# Side-chain swaps in a nanobody against a DUF4864 protein

The target is a DUF4864 domain-containing protein from the archaeal order Halobacteriales, and the sequence used may be just one domain of it.

Target sequence: MPEDPDEHGRSESDDTHSLPEPSPTHGAEDVVRIQVEALRHNDHPRDDAGIETAWRFASPANRANTGPFDAFRRMVRSEPYAAMVDHREATLGPVEVRDRRATAEVALTGPEGRSRTYRFRLSRDHRGDLDGCWLTDAVMTA

Starting nanobody, 114 residues: QVQLVETGGGLVQPGGSLRLSCTASGFTFSRHSMTWYRQAPGKQRELVAVISAIDGKTNYTDSVRGRFTISRDNTKNMVYLQMNSLKPEDTAVYYCNVLGYNSWGQGTQVTVSS

Here is the predicted structure of the unmutated complex.
Amino acid sequence: MPEDPDEHGRSESDDTHSLPEPSPTHGAEDVVRIQVEALRHNDHPRDDAGIETAWRFASPANRANTGPFDAFRRMVRSEPYAAMVDHREATLGPVEVRDRRATAEVALTGPEGRSRTYRFRLSRDHRGDLDGCWLTDAVMTA
Amino acid sequence: QVQLVETGGGLVQPGGSLRLSCTASGFTFSRHSMTWYRQAPGKQRELVAVISAIDGKTNYTDSVRGRFTISRDNTKNMVYLQMNSLKPEDTAVYYCNVLGYNSWGQGTQVTVSS
Repeated sequence: MPEDPDEHGRSESDDTHSLPEPSPTHGAEDVVRIQVEALRHNDHPRDDAGIETAWRFASPANRANTGPFDAFRRMVRSEPYAAMVDHREATLGPVEVRDRRATAEVALTGPEGRSRTYRFRLSRDHRGDLDGCWLTDAVMTA
Repeated sequence: QVQLVETGGGLVQPGGSLRLSCTASGFTFSRHSMTWYRQAPGKQRELVAVISAIDGKTNYTDSVRGRFTISRDNTKNMVYLQMNSLKPEDTAVYYCNVLGYNSWGQGTQVTVSS
């Protein structure tokens, strides 16, 4: 369980091996950048940490469609998504926000050098602990 | 292990300027978007500024846009926040962080006295 970030003292013992978590302080663009950065360095600090980060930012609807984490991991490592894992470089294109929905394009070069463009669909109309958080509903090829 | 050390805070008059610095270690700095947050007494910590590792793009909360500038030096593993036209409402403890991470340094106090 993550520690309360409102502490003014140092929480050094609590920050080892932590992965990003959804927060209402993130904009839609921030959520895309977190996932792309994590996937670029997929196995740091641990194996499939990048894919796990993407899972943490997957909306309930996304998770219902893709199944448990092991199924999600296999999907991300398969076509057409595999190029995101350990990609060489990425550019975040237009981000359009309309009310509680957003879309963002990411152009990237996969580890084999092939260029791919992905369109992220995001929303922020979730409940409970996810209230106010942008989460990824789907990622499609563009 | 992520370590973040903020410096450069102090007491300043309204309209003045300060430059905050953050030294980061324990991770590959250039691969991560970096942030500044602030927390005023009795308030929740709020995001102030972000600088992207992917394309260098910056973003700001509305109350500081045009007055604050986030920047980074990947050769020194440093993040900066240039704060101009300071107002009493900018009084807070300022924290840098890796975007999306729940690791916090001690912060640096900025006090703008009217």

The site centers on a target helix bearing D30, R33, I34, V36 and E37. Around it lie S18, the loop residues P20, E21, T25, H41 and H44, and a strand carrying A90 and L92. Numbering runs sequentially along each chain and follows no antibody scheme. All structures and binding effects here are computed, not measured.

The nanobody approaches with its three binding loops, CDR1, CDR2 and CDR3, and part of its framework. Each mutant is made from and compared with the best design so far, called the incumbent.

## I to V at position 54

There is reason to expect that this CDR2 swap weakens binding. The binder's I54 rests against target V36, E37 and A90, whereas the mutant cannot be placed reliably. Valine is one carbon smaller and may fill the space between helix and strand less well. Isoleucine stays.

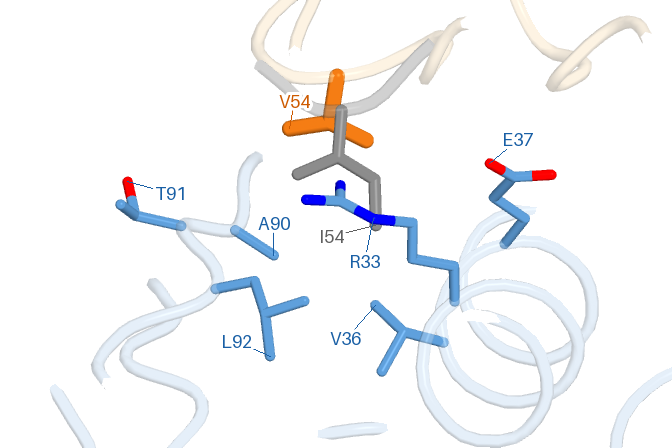
I to V at position 54, overlaid on the earlier pose, with the old side chain gray, the new one orange and target residues, including V36, E37 and A90, blue. Throughout, dashed lines are the polar contacts of just the one model drawn; the text goes by what most predictions agree on, which may be fewer bonds.

## T to N at position 28

For this CDR1 swap, the predicted call is no real difference. Neither side chain holds a steady contact with the target, which may explain the tolerance. Elsewhere, binder Y101 gains packing against target L19 without evident benefit. The incumbent keeps threonine.

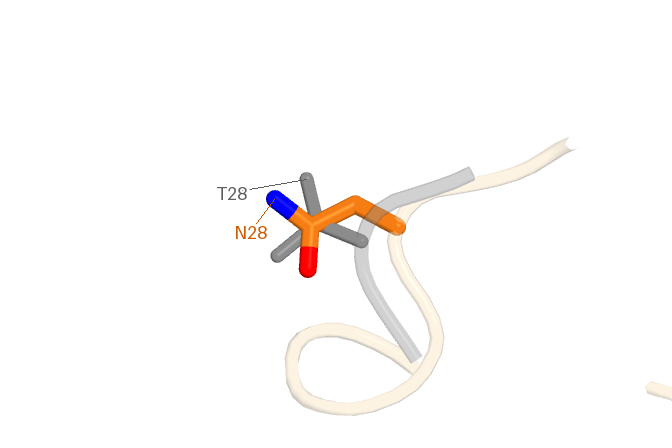
T to N at position 28, with no target residue near enough to draw.

## H to A at position 32

Relative to the incumbent, this CDR1 mutant is predicted to bind worse. Histidine only grazes target E37, yet with alanine no dependable binding arrangement emerges. The ring may help shape the loop, a role that target contacts would not reveal. The swap is dropped.

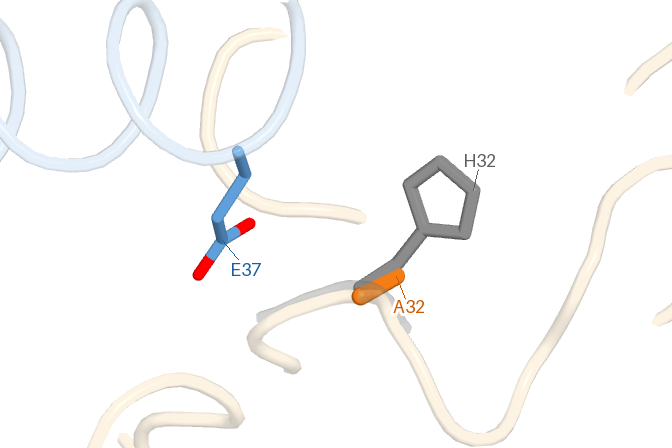
H to A at position 32, beside target E37.

## D to S at position 55

Next to the incumbent, this CDR2 mutant has weaker computed binding. Binder D55 forms a salt bridge, a pairing of opposite charges, with target R33. The mutant's placement is uncertain, but neutral serine cannot supply that charge, which is a likely cost. Aspartate remains.

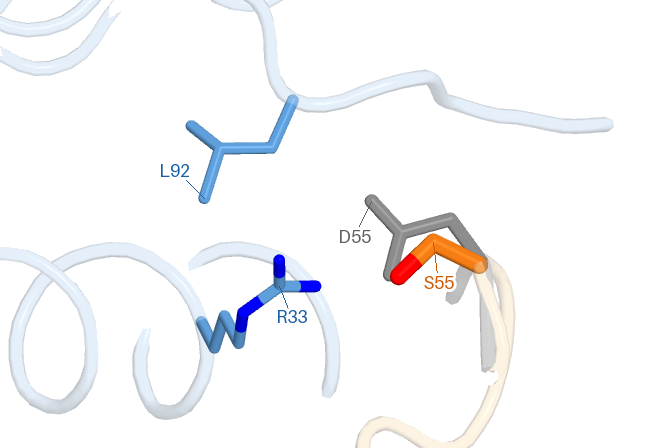
D to S at position 55, overlaid on the earlier pose near target R33 and L92.

## N to W at position 102

This CDR3 swap is expected to weaken binding. Asparagine has no lasting target contact, and the mutant yields no trustworthy complex, so contacts do not explain the result. Tryptophan may simply be too bulky for this part of the loop. The starting design remains the incumbent.

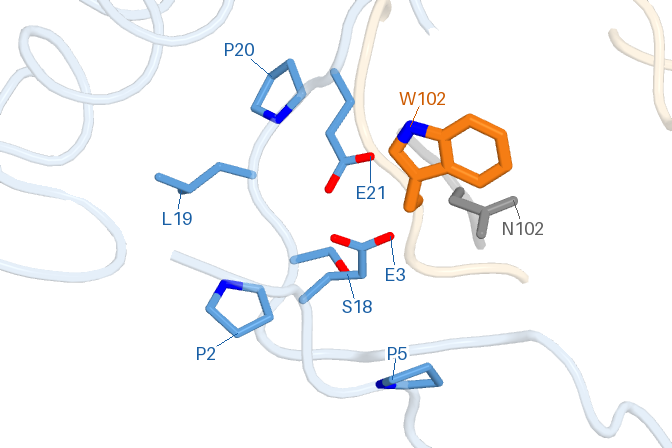
N to W at position 102, with target residues including S18, L19, P20 and E21.

## H to Y at position 32

The predicted call for this CDR1 swap is far better. Histidine brushes target E37, while tyrosine brushes both E37 and H44, and the nanobody shifts on the target. Such light contacts hardly explain so large a gain, though the larger ring may favor a better overall seating. This mutant becomes the incumbent, carrying Y32 forward.

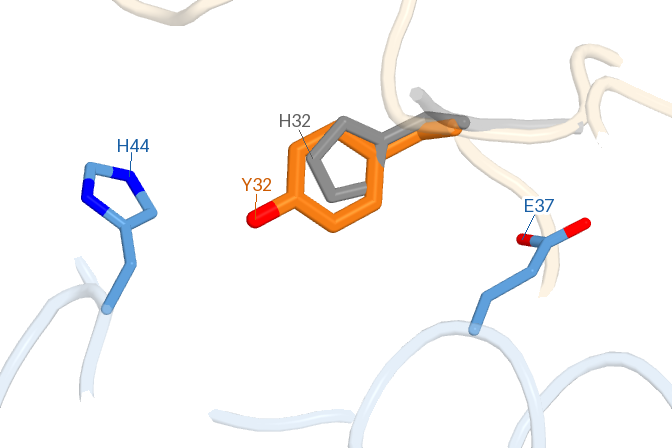
H to Y at position 32, beside target E37 and H44.

## Y to F at position 101

Relative to the new incumbent, this CDR3 mutant is predicted to bind far worse. Tyrosine lies against target P20, and phenylalanine against S18, L19 and P20, so broader contact need not mean a better design. The swap removes only a hydroxyl, suggesting that this group matters, although no hydrogen bond to the target accounts for it. Tyrosine stays.

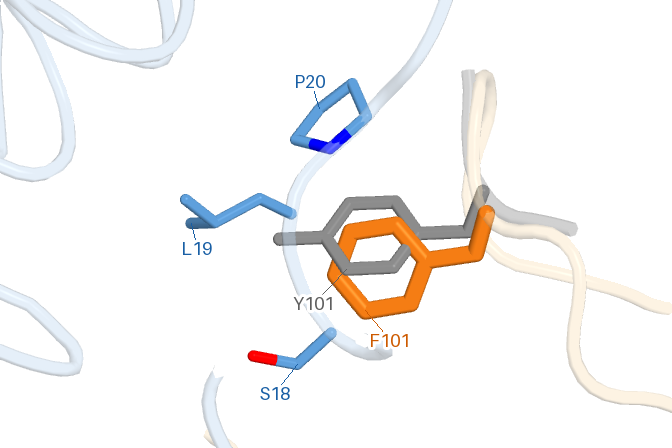
Y to F at position 101, with target S18, L19 and P20.

## Y to K at position 101

Next to the incumbent, the lysine mutant has far weaker modelled binding. Packing on target P20 gives way to glancing contacts with D15, S18 and P20. A flexible, charged chain seems a poor substitute for a flat ring against proline. Binder R31 gains contact with target H44, but that does not rescue the swap.

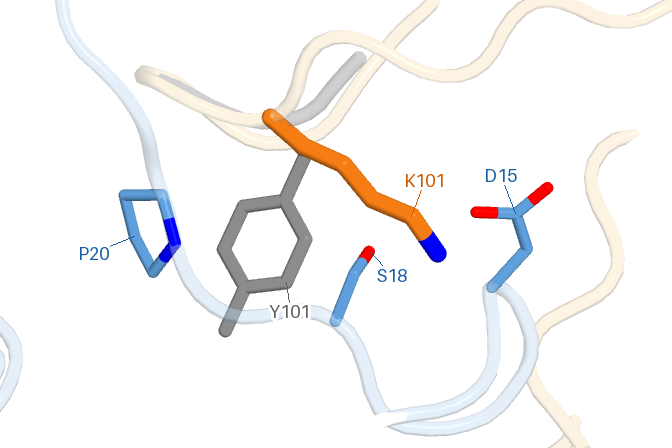
Y to K at position 101, with target D15, S18 and P20.

## S to G at position 103

There is reason to expect far weaker binding from this CDR3 swap. Serine only skims target S18, and the mutant has no reliable placement. Losing so faint a contact explains little, but glycine frees the backbone and may loosen the loop. Serine is kept.

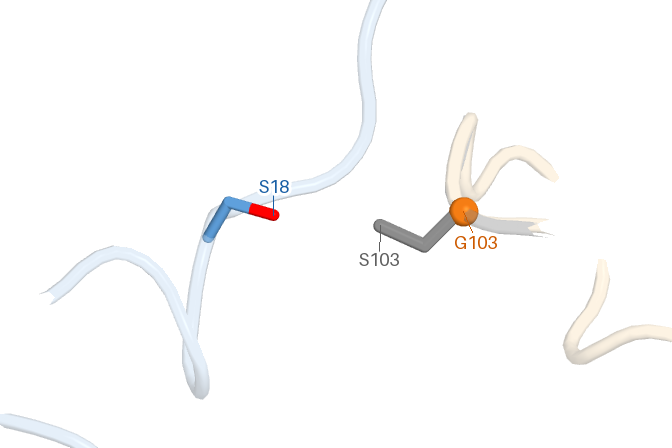
S to G at position 103, overlaid on the earlier pose beside target S18.

## V to N at position 50

The computed call on this CDR2 swap is far worse. Valine scarcely reaches target D30, while asparagine hydrogen-bonds to it. However, the binder's framework residue Y37 loses both its hydrogen bond and its packing with target T25. The new bond apparently comes at the expense of more useful contacts, and valine stays.

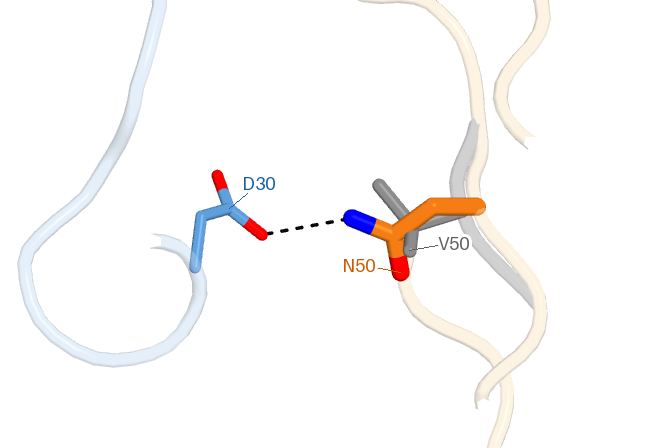
V to N at position 50, beside target D30.

## D to Y at position 55

Relative to the incumbent, this mutant is expected to bind far worse. Tyrosine puts a large neutral ring where aspartate pairs with target R33, and no convincing complex results. Aromatic rings can stack on arginine, but here that seems no replacement for the charge. The swap is discarded.

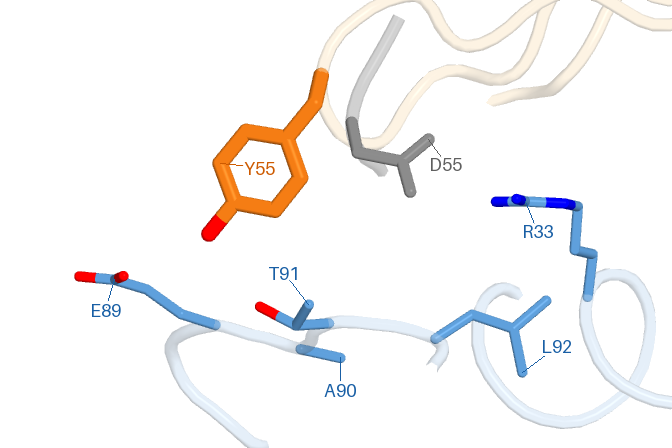
D to Y at position 55, overlaid on the earlier pose near target R33, A90 and L92.

## D to E at position 55

Next to the incumbent, the glutamate mutant shows far weaker predicted binding. It keeps the negative charge that aspartate offers target R33, yet its position on the target is unresolved. Because glutamate is one carbon longer, the inference is that this salt bridge depends on reach as well as charge. D55 is retained.

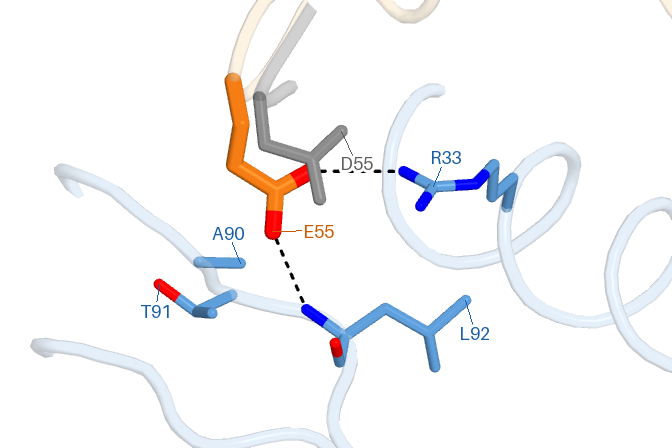
D to E at position 55, with target R33, A90, T91 and L92.

## Y to L at position 32

This swap can be expected to weaken binding greatly. Tyrosine's light contacts with target E37 and H44 become equally light ones with E37 and H41, and binder Y37 loses its hydrogen bond and packing with target T25. Together with histidine and alanine, leucine suggests that tyrosine's particular shape or hydroxyl helps seat the nanobody. Y32 stays.

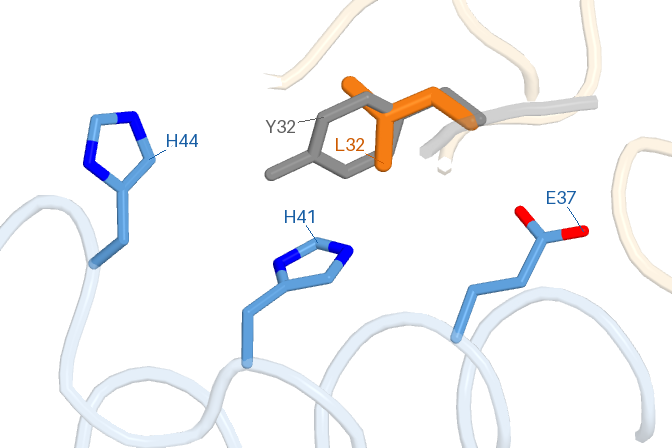
Y to L at position 32, with target E37, H41 and H44.

## S to N at position 52

For this CDR2 swap, the predicted call is far worse. Serine tucks against target R33 and hydrogen-bonds to it, while the mutant cannot be positioned with confidence. Asparagine can also form hydrogen bonds, so its extra size is the likelier problem. The incumbent keeps serine.

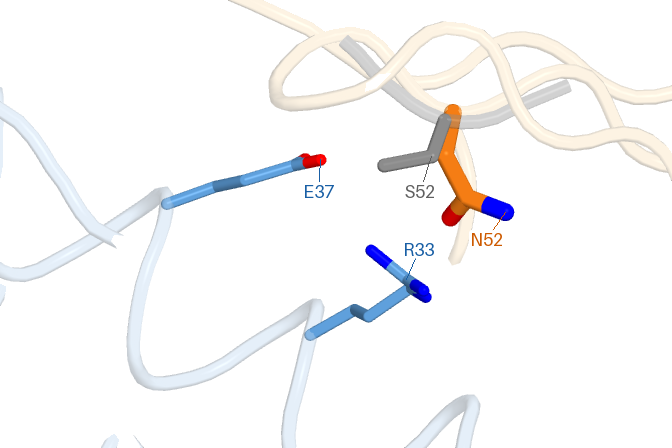
S to N at position 52, beside target R33 and E37.

## K to E at position 57

Relative to the incumbent, this CDR2 charge reversal is predicted to bind far worse. Lysine sits near the similarly positive target R33, so glutamate looks attractive on paper, yet no credible arrangement emerges. The contacts leave this unexplained, though another acid near binder D55 might disturb the loop. Lysine remains.

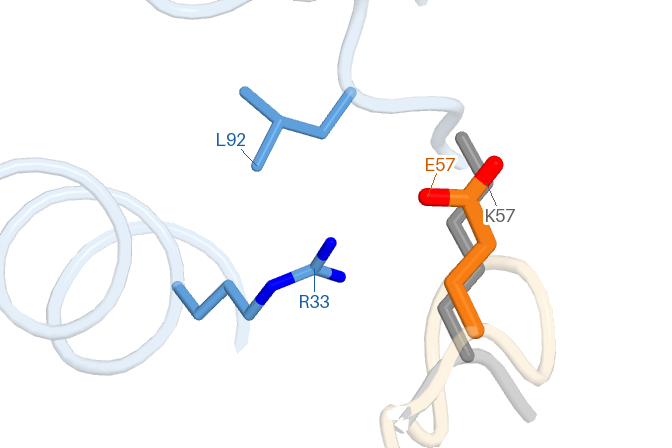
K to E at position 57, with target R33 and L92.

## R to Y at position 31

Next to the incumbent, this CDR1 mutant has better predicted binding. Arginine leans on target H41, whereas tyrosine lies against both H41 and H44. The neighboring binder residue Y32 also gains a hydrogen bond and packing with H44. The adjacent tyrosines plausibly suit these histidines by offering both flat surfaces and polar groups. The mutant, with Y31 and Y32, becomes the incumbent.

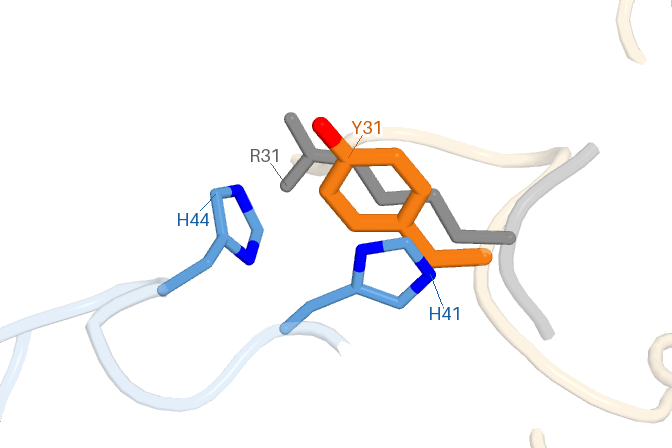
R to Y at position 31, beside target H41 and H44.

## Y to T at position 101

There is reason to expect that this swap makes binding far weaker. In the current incumbent, tyrosine rests on target S18, while threonine meets P20 instead. The nanobody shifts, its Y32 loses the hydrogen bond to target H44, and its Y37 loses packing on target T25. A hydroxyl without the ring seems insufficient, and tyrosine stays.

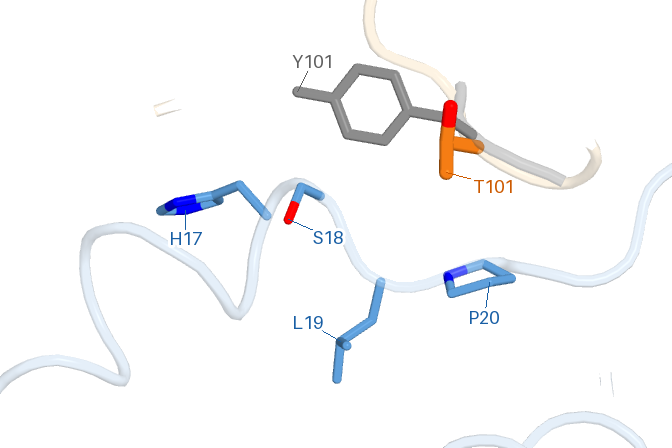
Y to T at position 101, with target H17, S18, L19 and P20.

## S to K at position 33

The computed call for this CDR1 swap is far worse. Serine engages target E37 through backbone and side-chain hydrogen bonds, and the mutant finds no dependable fit. Lysine complements the charge of E37 but is probably too long for such close quarters. Serine is kept.

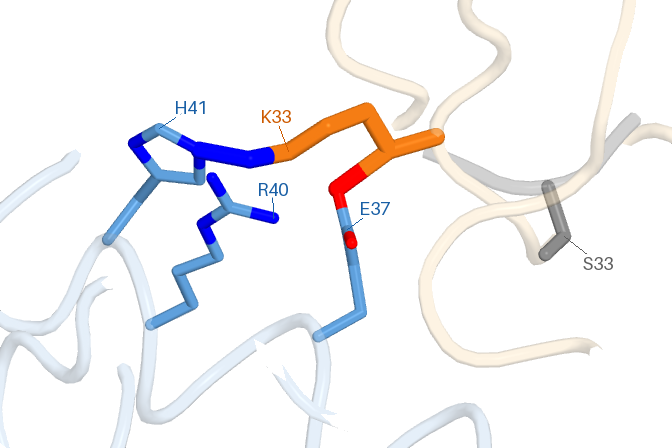
S to K at position 33, with target E37, R40 and H41.

## The resulting design

The best design combines H to Y at position 32 with R to Y at position 31. It is predicted to bind far better than the start, with moderate confidence in the modelled interface.

Final sequence: QVQLVETGGGLVQPGGSLRLSCTASGFTFSYYSMTWYRQAPGKQRELVAVISAIDGKTNYTDSVRGRFTISRDNTKNMVYLQMNSLKPEDTAVYYCNVLGYNSWGQGTQVTVSS

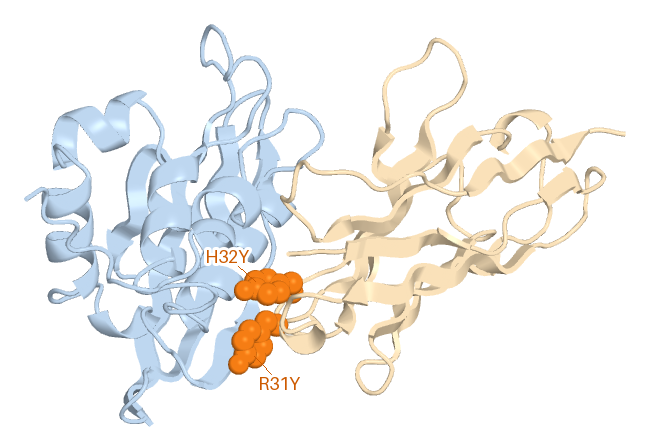
The whole final complex, with the target pale blue, the binder pale orange and the swapped side chains at positions 31 and 32 as orange spheres.

## What this target wants from a binder

The predictions favor tyrosines at binder positions 31 and 32, facing the target's H41 and H44 loop. Binder T28 also hydrogen-bonds to H44 in the final model, so its earlier tolerance of asparagine may no longer hold.

Along the target helix, they favor short polar side chains: binder S33 for target E37, and binder S52 and D55 for target R33. Beside these, isoleucine at binder position 54 covers target V36 and A90.

In CDR3, position 101 appears to need both the ring and the hydroxyl of tyrosine. Binder L99 packs against target D30 and I34, and binder G100 pairs backbone to backbone with target E21, though neither is tested by a swap. Contact between binder Y37 and target T25 also looks worth preserving, since its loss repeatedly accompanies much weaker predicted binding.

The predictions argue against lengthening the binder's short side chains at 33, 52 and 55, removing the charge at 55 or trimming I54. They also disfavor asparagine at 50, glutamate at 57, tryptophan at 102 and glycine at 103. On this surface, an added hydrogen bond or a complementary charge seems to count for little unless the surrounding fit survives.